Minibinder mutants against a CENP-V/GFA domain protein

The target is a CENP-V/GFA domain-containing protein from Pseudomonadota; the sequence may be one domain of it. The binder is a helical minibinder of 65 residues.

Target sequence: MSDIYQGSCLCTAVRYELQTAPKAVSHCHCSQCRKGHGALFATYGSVPRGALRILEGADYLTEYPSSESVLRAFCARCGSSLFWSRSQGEFADWISVALATLDTPFTPQKHKHIHLDSAVHGYPHT
Starting binder sequence: YDEFWDALDDLDWPTVQELEDALEEGNPEAEEELEEMIEETKNPAMKAILERILARFEERRAAAS

Computed backbone of the complex, before any changes:
Amino acid sequence: MSDIYQGSCLCTAVRYELQTAPKAVSHCHCSQCRKGHGALFATYGSVPRGALRILEGADYLTEYPSSESVLRAFCARCGSSLFWSRSQGEFADWISVALATLDTPFTPQKHKHIHLDSAVHGYPHT
Amino acid sequence: YDEFWDALDDLDWPTVQELEDALEEGNPEAEEELEEMIEETKNPAMKAILERILARFEERRAAAS
């Protein structure tokens, strides 16, 4: 069995499993990520869509189309932002997971900040 | 899970994500930057990804004219 990673929303009604380690880890400072999470940035890692399994609470998953091609999934019960996906392009076969919702420890080998030109300034090391 | 997936972590996927966002916004400045990136990129797999994105920028621009 390869590495298995489990995560959940704040109220634990939604529980999910990743059947491989997330890759392409980024810290996104764009305004949609900031507003969608109520945070200074959001950290995502990506897996093939087939590697994500919803173990419980699929009925609580609600998707918001934040742009022409982007869907953001969150828990309708507690509001936790869980997944991000793009319907076309180089990421179409992937799904991105808000890594802060993982319960299994995970330390990415590589990660990068993106959209820094949209970042909120003056918050060192948050 | 296959070795191909592990090898993909050597590519600059965060930058690809920024380019996909710029494509959706229709940012012409990003198209120029992409052309320069393609000339400078030596990794064939990364160059192929960038060229596919550039084609989509060009297609979007042609549709707008």

The site on the target mixes strands and loops. Its hydrophobic surface comes mainly from Pro48, Trp84, Phe91 and Trp94. Around these sit the positive charges of Lys23, Arg86, Lys110 and Lys112, with the acidic Glu90 and His115 nearby. The starting binder covers the site with helix 1, the loop after it, helix 2 and helix 4.

Every structure, gain, loss and tie described here is a computed estimate; none has been measured.

The starting binder is the first running best. A mutant predicted to bind better replaces it; any other is set aside, and the next mutant starts from the same running best. Try to answer each question before reading the result.

We are deciding whether to order the Asp10→Ser mutant. Asp10, on helix 2 of the binder, forms a salt bridge with the target's Lys110. Serine is smaller and uncharged. Is the mutant predicted to bind better or worse than the running best?

Result: Neither; predicted binding is about the same, and the running best stays. Ser10 hardly reaches Lys110, so the salt bridge is gone. The likely reading is that this charge pair contributes little here.

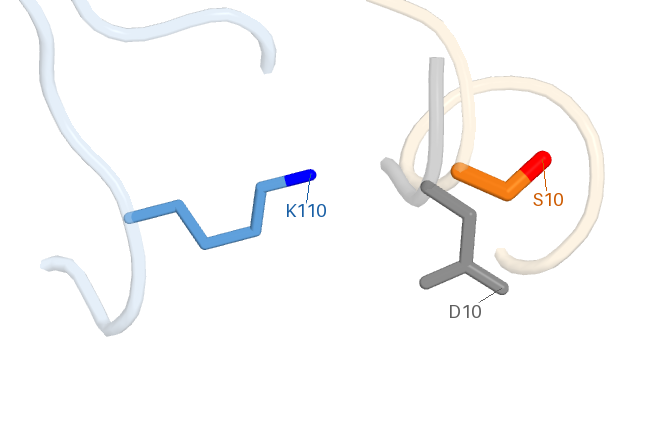
Asp10→Ser near target Lys110, with the old side chain in gray, the new one in orange and the target residue in blue. Each close-up shows one of several predicted models, with close polar atoms joined by dashes; only those that persist from model to model count as bonds in the text.

Is predicted binding diminished in the Thr15→Tyr + Arg52→Asn mutant? On the binder, Thr15 (helix 2) hydrogen-bonds to target Lys112, and Arg52 (helix 4) forms a salt bridge with target Glu90.

Result: Yes, diminished, by prediction. The running best stays. The model gives no trustworthy placement for either new residue. Asparagine has no charge to offer Glu90, which may matter, but the pair does not show which substitution is responsible.

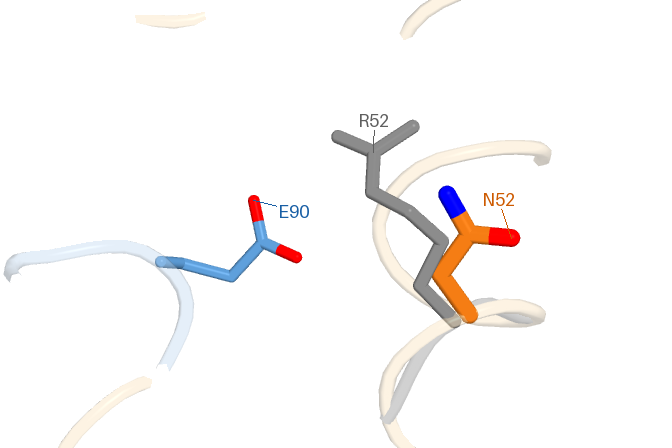
Arg52→Asn laid onto the earlier design's pose, with target Glu90.

Should the Tyr1→Trp + Gln17→Ser mutant be considered a predicted downgrade from the running best? Tyr1, at the binder's start, packs against target Pro48. Gln17, on helix 2, lies against target Trp84, Phe91 and Ile114.

Result: Yes, a predicted downgrade, and it is not kept. Neither new side chain is placed reliably. Serine is much shorter than glutamine and probably covers less of that surface, though the tryptophan could equally be at fault.

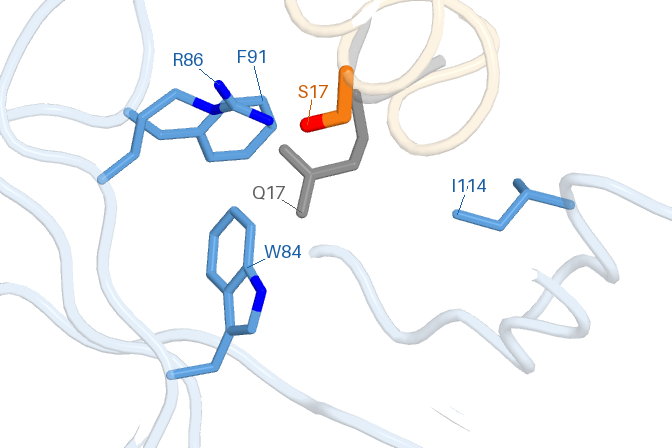
Gln17→Ser laid onto the earlier design's pose, with target Trp84, Arg86, Phe91 and Ile114.

We are deciding whether to order the Arg52→Leu mutant. This is a single substitution at the helix 4 arginine that pairs with target Glu90. Is it predicted to bind better or worse?

Result: Worse; predicted binding drops, and Arg52 stays. The modelled position of Leu52 is too uncertain to read contacts from. Leucine is roughly as long as part of the arginine chain but carries no charge, so loss of the salt bridge is the likely reason.

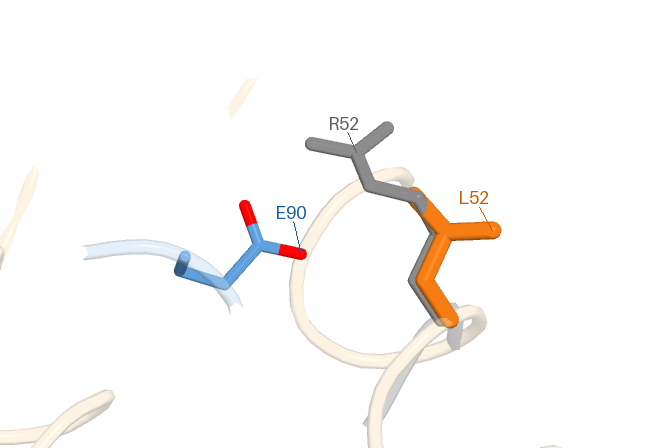
Arg52→Leu laid onto the earlier design's pose, with target Glu90.

Is predicted binding diminished in the Asp21→Gln + Ile53→Lys mutant? Asp21, on helix 2, forms a salt bridge with target Arg86 and a hydrogen bond with target His115. Ile53, on helix 4, packs against target Glu90.

Result: Yes, the prediction is weaker binding, and the running best is unchanged. No new contacts can be read with confidence. Glutamine is neutral and cannot keep the salt bridge with Arg86, a plausible cost, but Ile53→Lys changes at the same time and the two cannot be separated.

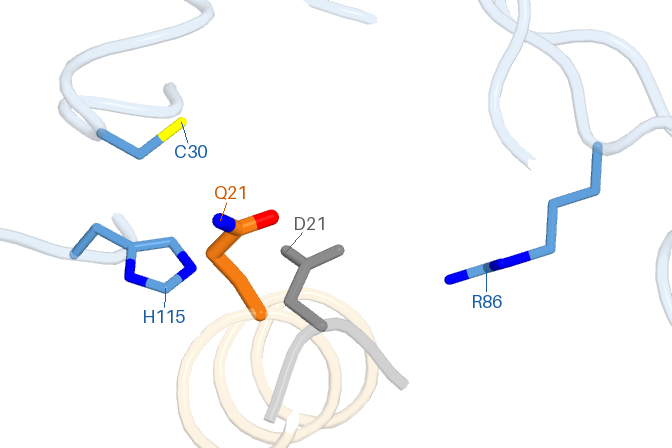
Asp21→Gln near target Cys30, Arg86 and His115.

Should the Trp5→Asn + Asp12→Tyr mutant be considered a predicted downgrade? Trp5, on helix 1, is in broad contact with target Lys23, Ser46, Val47, Pro48 and Trp94. Asp12, on helix 2, forms a salt bridge with target Lys112.

Result: Yes, a downgrade by prediction; both original residues stay. The mutant's interface is not modelled reliably. Asparagine is small and polar where a large aromatic ring covered hydrophobic surface, and tyrosine lacks the charge that paired with Lys112. Either loss could contribute.

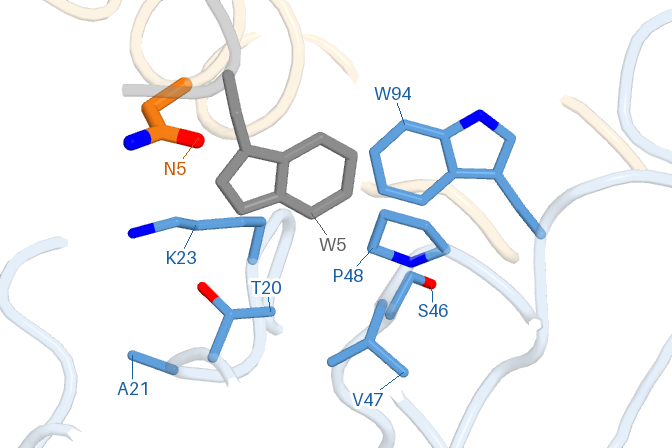
Trp5→Asn near target Thr20, Ala21, Lys23, Ser46, Val47, Pro48 and Trp94.

We are deciding whether to order the Arg56→Glu mutant. Arg56, on helix 4, only grazes target Gly89 and Glu90. Is the mutant predicted to bind better or worse than the running best?

Result: Worse; the computed binding falls, so Arg56 stays. The new residue has no dependable position. Even without a firm contact, the arginine puts positive charge near Glu90; glutamate reverses it, and repulsion between like charges is the probable cause.

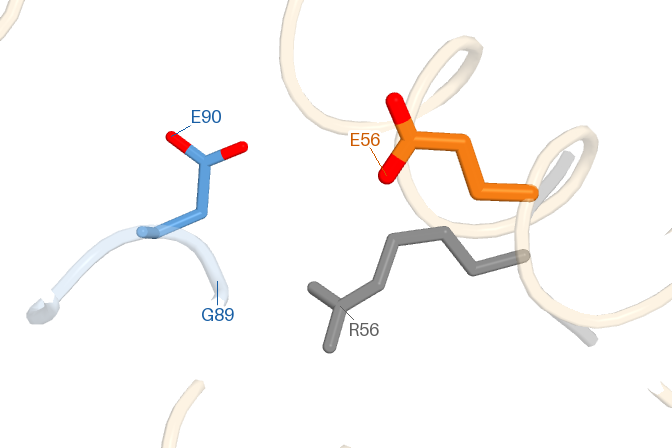
Arg56→Glu laid onto the earlier design's pose, with target Gly89 and Glu90.

Is predicted binding diminished in the Asp9→Glu + Thr15→Met + Gln17→Ile mutant? Asp9, in the loop before helix 2, packs on target Lys23, and its backbone hydrogen-bonds to target Lys110. Thr15 hydrogen-bonds to Lys112. Gln17 covers Trp84, Phe91 and Ile114.

Result: Yes, diminished according to the model, and none of the three is kept. Their new contacts cannot be trusted. Methionine cannot replace threonine's side-chain hydrogen bond to Lys112, which may be part of the cost, but the blame cannot be divided among three substitutions.

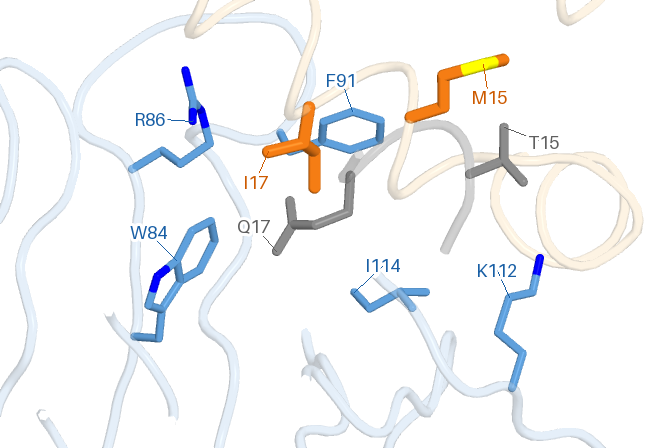
Gln17→Ile and Thr15→Met near target Trp84, Arg86, Phe91, Lys112 and Ile114.

Should the Pro14→Ile mutant be considered a predicted downgrade from the running best? Pro14, near the start of helix 2, packs on target Ser26 and Lys112.

Result: No, a predicted upgrade, and Ile14 is carried forward. It packs on Ala24 and keeps Lys112, while Tyr1 gains Ala51 and Asp10 moves from Lys110 to pack on Lys23 and Ala24. Asp9 loses its contacts with Lys23 and Lys110. The likely gain is a hydrophobic side chain resting on Ala24 rather than on polar Ser26.

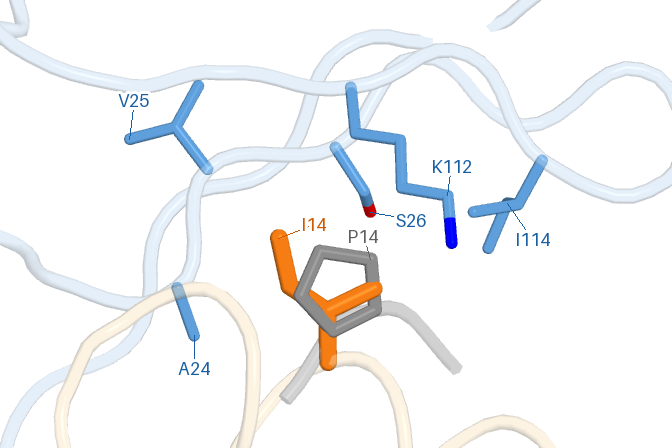
Pro14→Ile near target Ala24, Val25, Ser26, Lys112 and Ile114.

We are deciding whether to order the Tyr1→Ser + Asp2→Val mutant. In the running best, Tyr1 packs on target Pro48, Gly50 and Ala51, and its side chain hydrogen-bonds to the backbone of Gly50. Asp2 has no steady contact with the target. Is this mutant predicted to bind better or worse?

Result: Better; predicted binding improves, and both substitutions are carried forward. Neither Ser1 nor Val2 holds a steady contact here. Elsewhere, Asp9 forms a salt bridge with Lys110, Leu11 packs on Lys110 and Val16 packs on Phe91. These shifts accompany the gain, but the contacts do not explain how the two substitutions cause it.

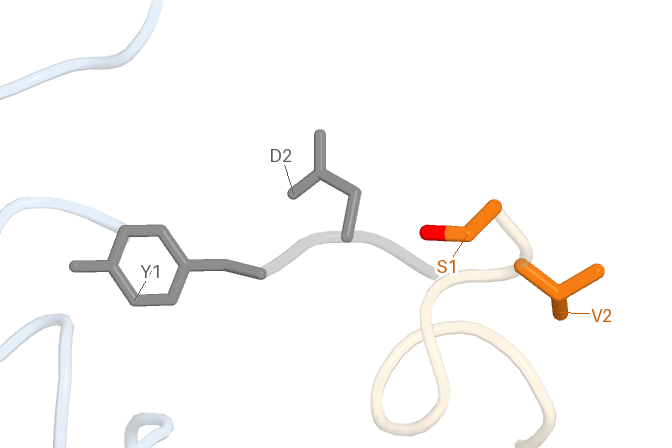
Tyr1→Ser and Asp2→Val, with the old binder laid onto the new pose and no target residue close enough to be drawn.

Is predicted binding diminished in the Val16→Ala + Gln17→Met mutant? Both residues are on helix 2. Val16 packs on target Glu90 and Phe91; Gln17 now packs on Phe91 alone.

Result: Yes, it is predicted to be diminished, and neither substitution is kept. Ala16 still meets Phe91 but loses Glu90, while Met17 touches Phe91 and Trp94. Glu18 also loses a salt bridge with Lys112. Alanine's smaller side chain may explain part of the loss, though the pair leaves this unproven.

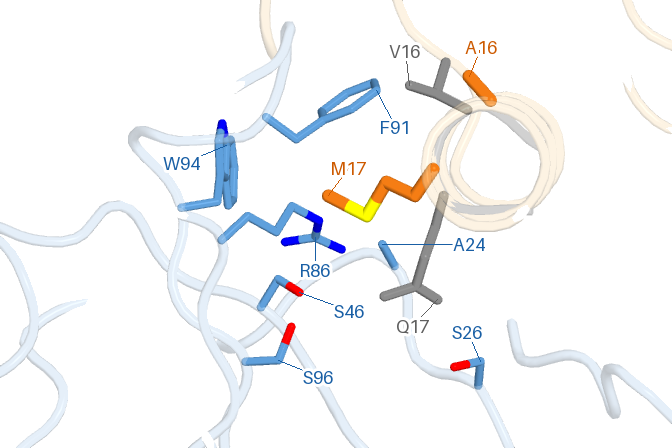
Gln17→Met and Val16→Ala near target Ala24, Ser26, Ser46, Arg86, Phe91, Trp94 and Ser96.

Should the Trp13→Phe + Gln17→Met + Asp21→Glu mutant be considered a predicted downgrade? Trp13, on helix 2, packs on target Phe91 and Trp94. Gln17 packs on Phe91. Asp21 has its salt bridge with Arg86 and hydrogen bond with His115.

Result: No, an upgrade by prediction; all three are carried forward. Phe13 packs on Lys23, Ala24, Ser46, Phe91 and Trp94. Met17 stays on Phe91, and Glu21 keeps His115 but loses Arg86. Val2 now packs on Pro48 and Trp94. The smaller aromatic ring may fit better, but the gain belongs to the trio. Met17 also appeared in the previous, weaker mutant, so its effect depends on its company.

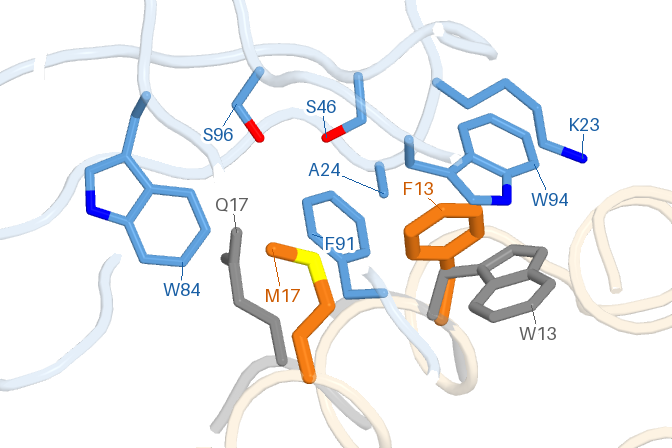
Trp13→Phe and Gln17→Met near target Lys23, Ala24, Ser46, Trp84, Phe91, Trp94 and Ser96.

We are deciding whether to order the Asp6→Met mutant. Asp6, on helix 1, packs on target Trp94 and forms a salt bridge with target Lys23, to which its backbone also hydrogen-bonds. Is the mutant predicted to bind better or worse?

Result: Better; the model predicts improved binding, and Met6 is carried forward. It keeps the packing on Trp94 and gives up both links to Lys23, while Asp10 picks up a salt bridge with that lysine. A hydrophobic side chain probably suits Trp94 better than a charged one.

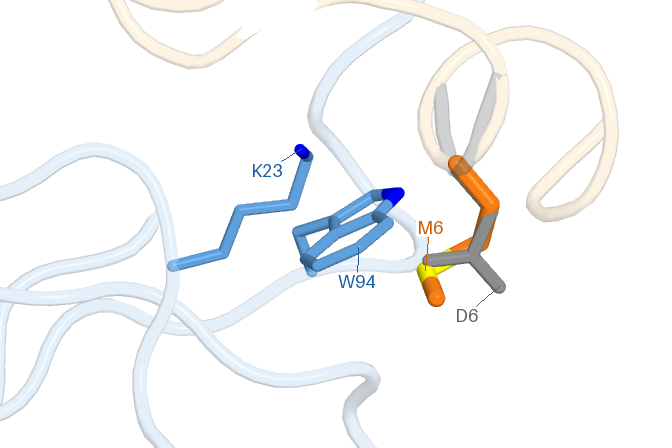
Asp6→Met near target Lys23 and Trp94.

Is predicted binding diminished in the Leu11→Glu + Arg52→Lys mutant? Leu11, on helix 2, packs on target Lys112. Arg52 packs on target Glu90 and forms a salt bridge with it.

Result: No, it is predicted to be undiminished, but not improved either, so the running best stays. Glu11 scarcely meets Lys112. Lys52 still packs on Glu90, without a modelled salt bridge. Lysine keeps the positive charge, which may help explain why little is lost, though opposing effects from the two substitutions could also cancel.

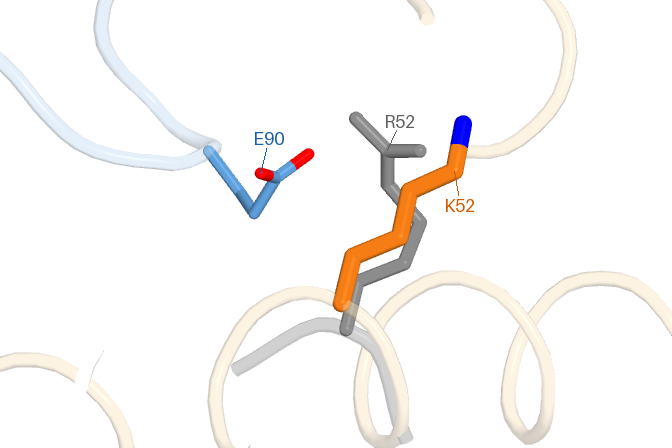
Arg52→Lys near target Glu90.

Should the Leu8→Glu mutant be considered a predicted downgrade from the running best? Leu8 sits in the loop between helices 1 and 2. Its backbone hydrogen-bonds to target Lys23; its side chain has no listed contact in the running best.

Result: Yes, a large predicted downgrade, and Leu8 stays. The model no longer places this residue dependably. A charged side chain replaces a hydrophobic one, but the target contacts alone do not explain so large a drop.

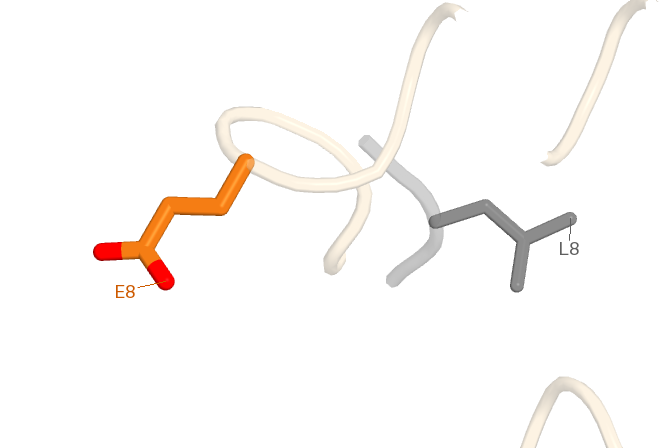
Leu8→Glu laid onto the earlier design's pose, with no target residue close enough to be drawn.

We are deciding whether to order the Glu24→Asp mutant. Glu24, on helix 2, makes only marginal contact with target Ser69, Arg86 and Gln88. Is the mutant predicted to bind better or worse?

Result: Neither; predicted binding is about the same, and Glu24 stays. Asp24 forms a salt bridge with Arg86, but Arg56 loses one with Glu90. The acidic charge is unchanged, and the gain and loss of salt bridges may roughly offset.

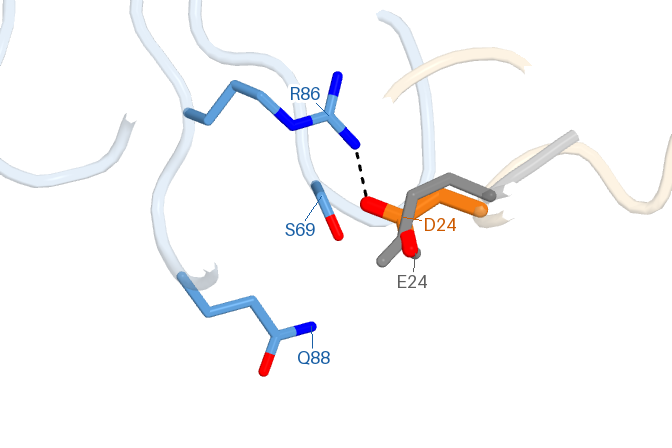
Glu24→Asp near target Ser69, Arg86 and Gln88.

The overall best is therefore the Asp6→Met mutant, which also carries Tyr1→Ser, Asp2→Val, Trp13→Phe, Pro14→Ile, Gln17→Met and Asp21→Glu. It is predicted to bind far better than the starting binder.

Final binder sequence: SVEFWMALDDLDFITVMELEEALEEGNPEAEEELEEMIEETKNPAMKAILERILARFEERRAAAS

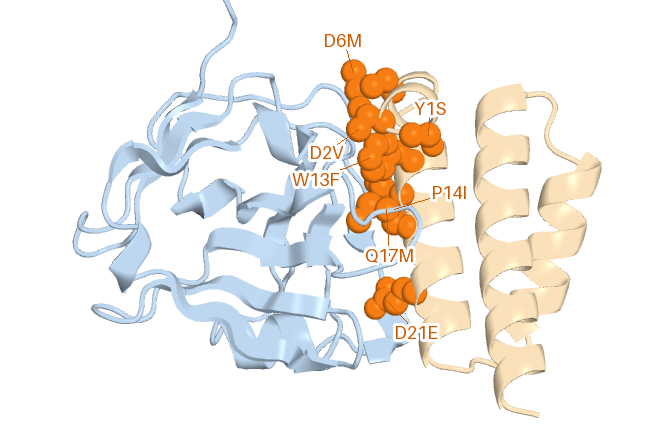
The whole final complex, with the target in pale blue, the binder in pale orange, and the side chains that differ from the start as orange spheres.

What does this target want from a binder? The predictions favor a hydrophobic center. Trp5, Met6 and Phe13 gather on Trp94, with Val2 reaching Pro48 and Trp94. Position 6 gives the clearest support, because Asp6→Met was tested alone. Phe13 and Met17 come from a successful trio, so their separate value is unknown; serine and isoleucine at 17 appeared only in weaker combinations. Position 14 favors isoleucine over proline, beside Ala24 and Lys112.

Around that center, charge should match the target. Opposite Glu90, the predictions favor positive side chains on helix 4: Arg52→Leu and Arg56→Glu each lost predicted binding alone, while lysine at 52 was tolerated alongside another change. Facing Lys23 and Lys112, Asp10 and Glu18 provide acidic partners in the final model. Not every charge pair is essential, since Asp10→Ser was neutral in the starting binder. At position 21, glutamate keeps the hydrogen bond to His115 and belongs to a winning combination, whereas glutamine belongs to a losing one.

The predictions advise against placing glutamate at position 8, where the penalty was large, or negative charge near Glu90. Replacing Trp5 with a small polar residue also looks risky, though that was tested only alongside a change at Asp12.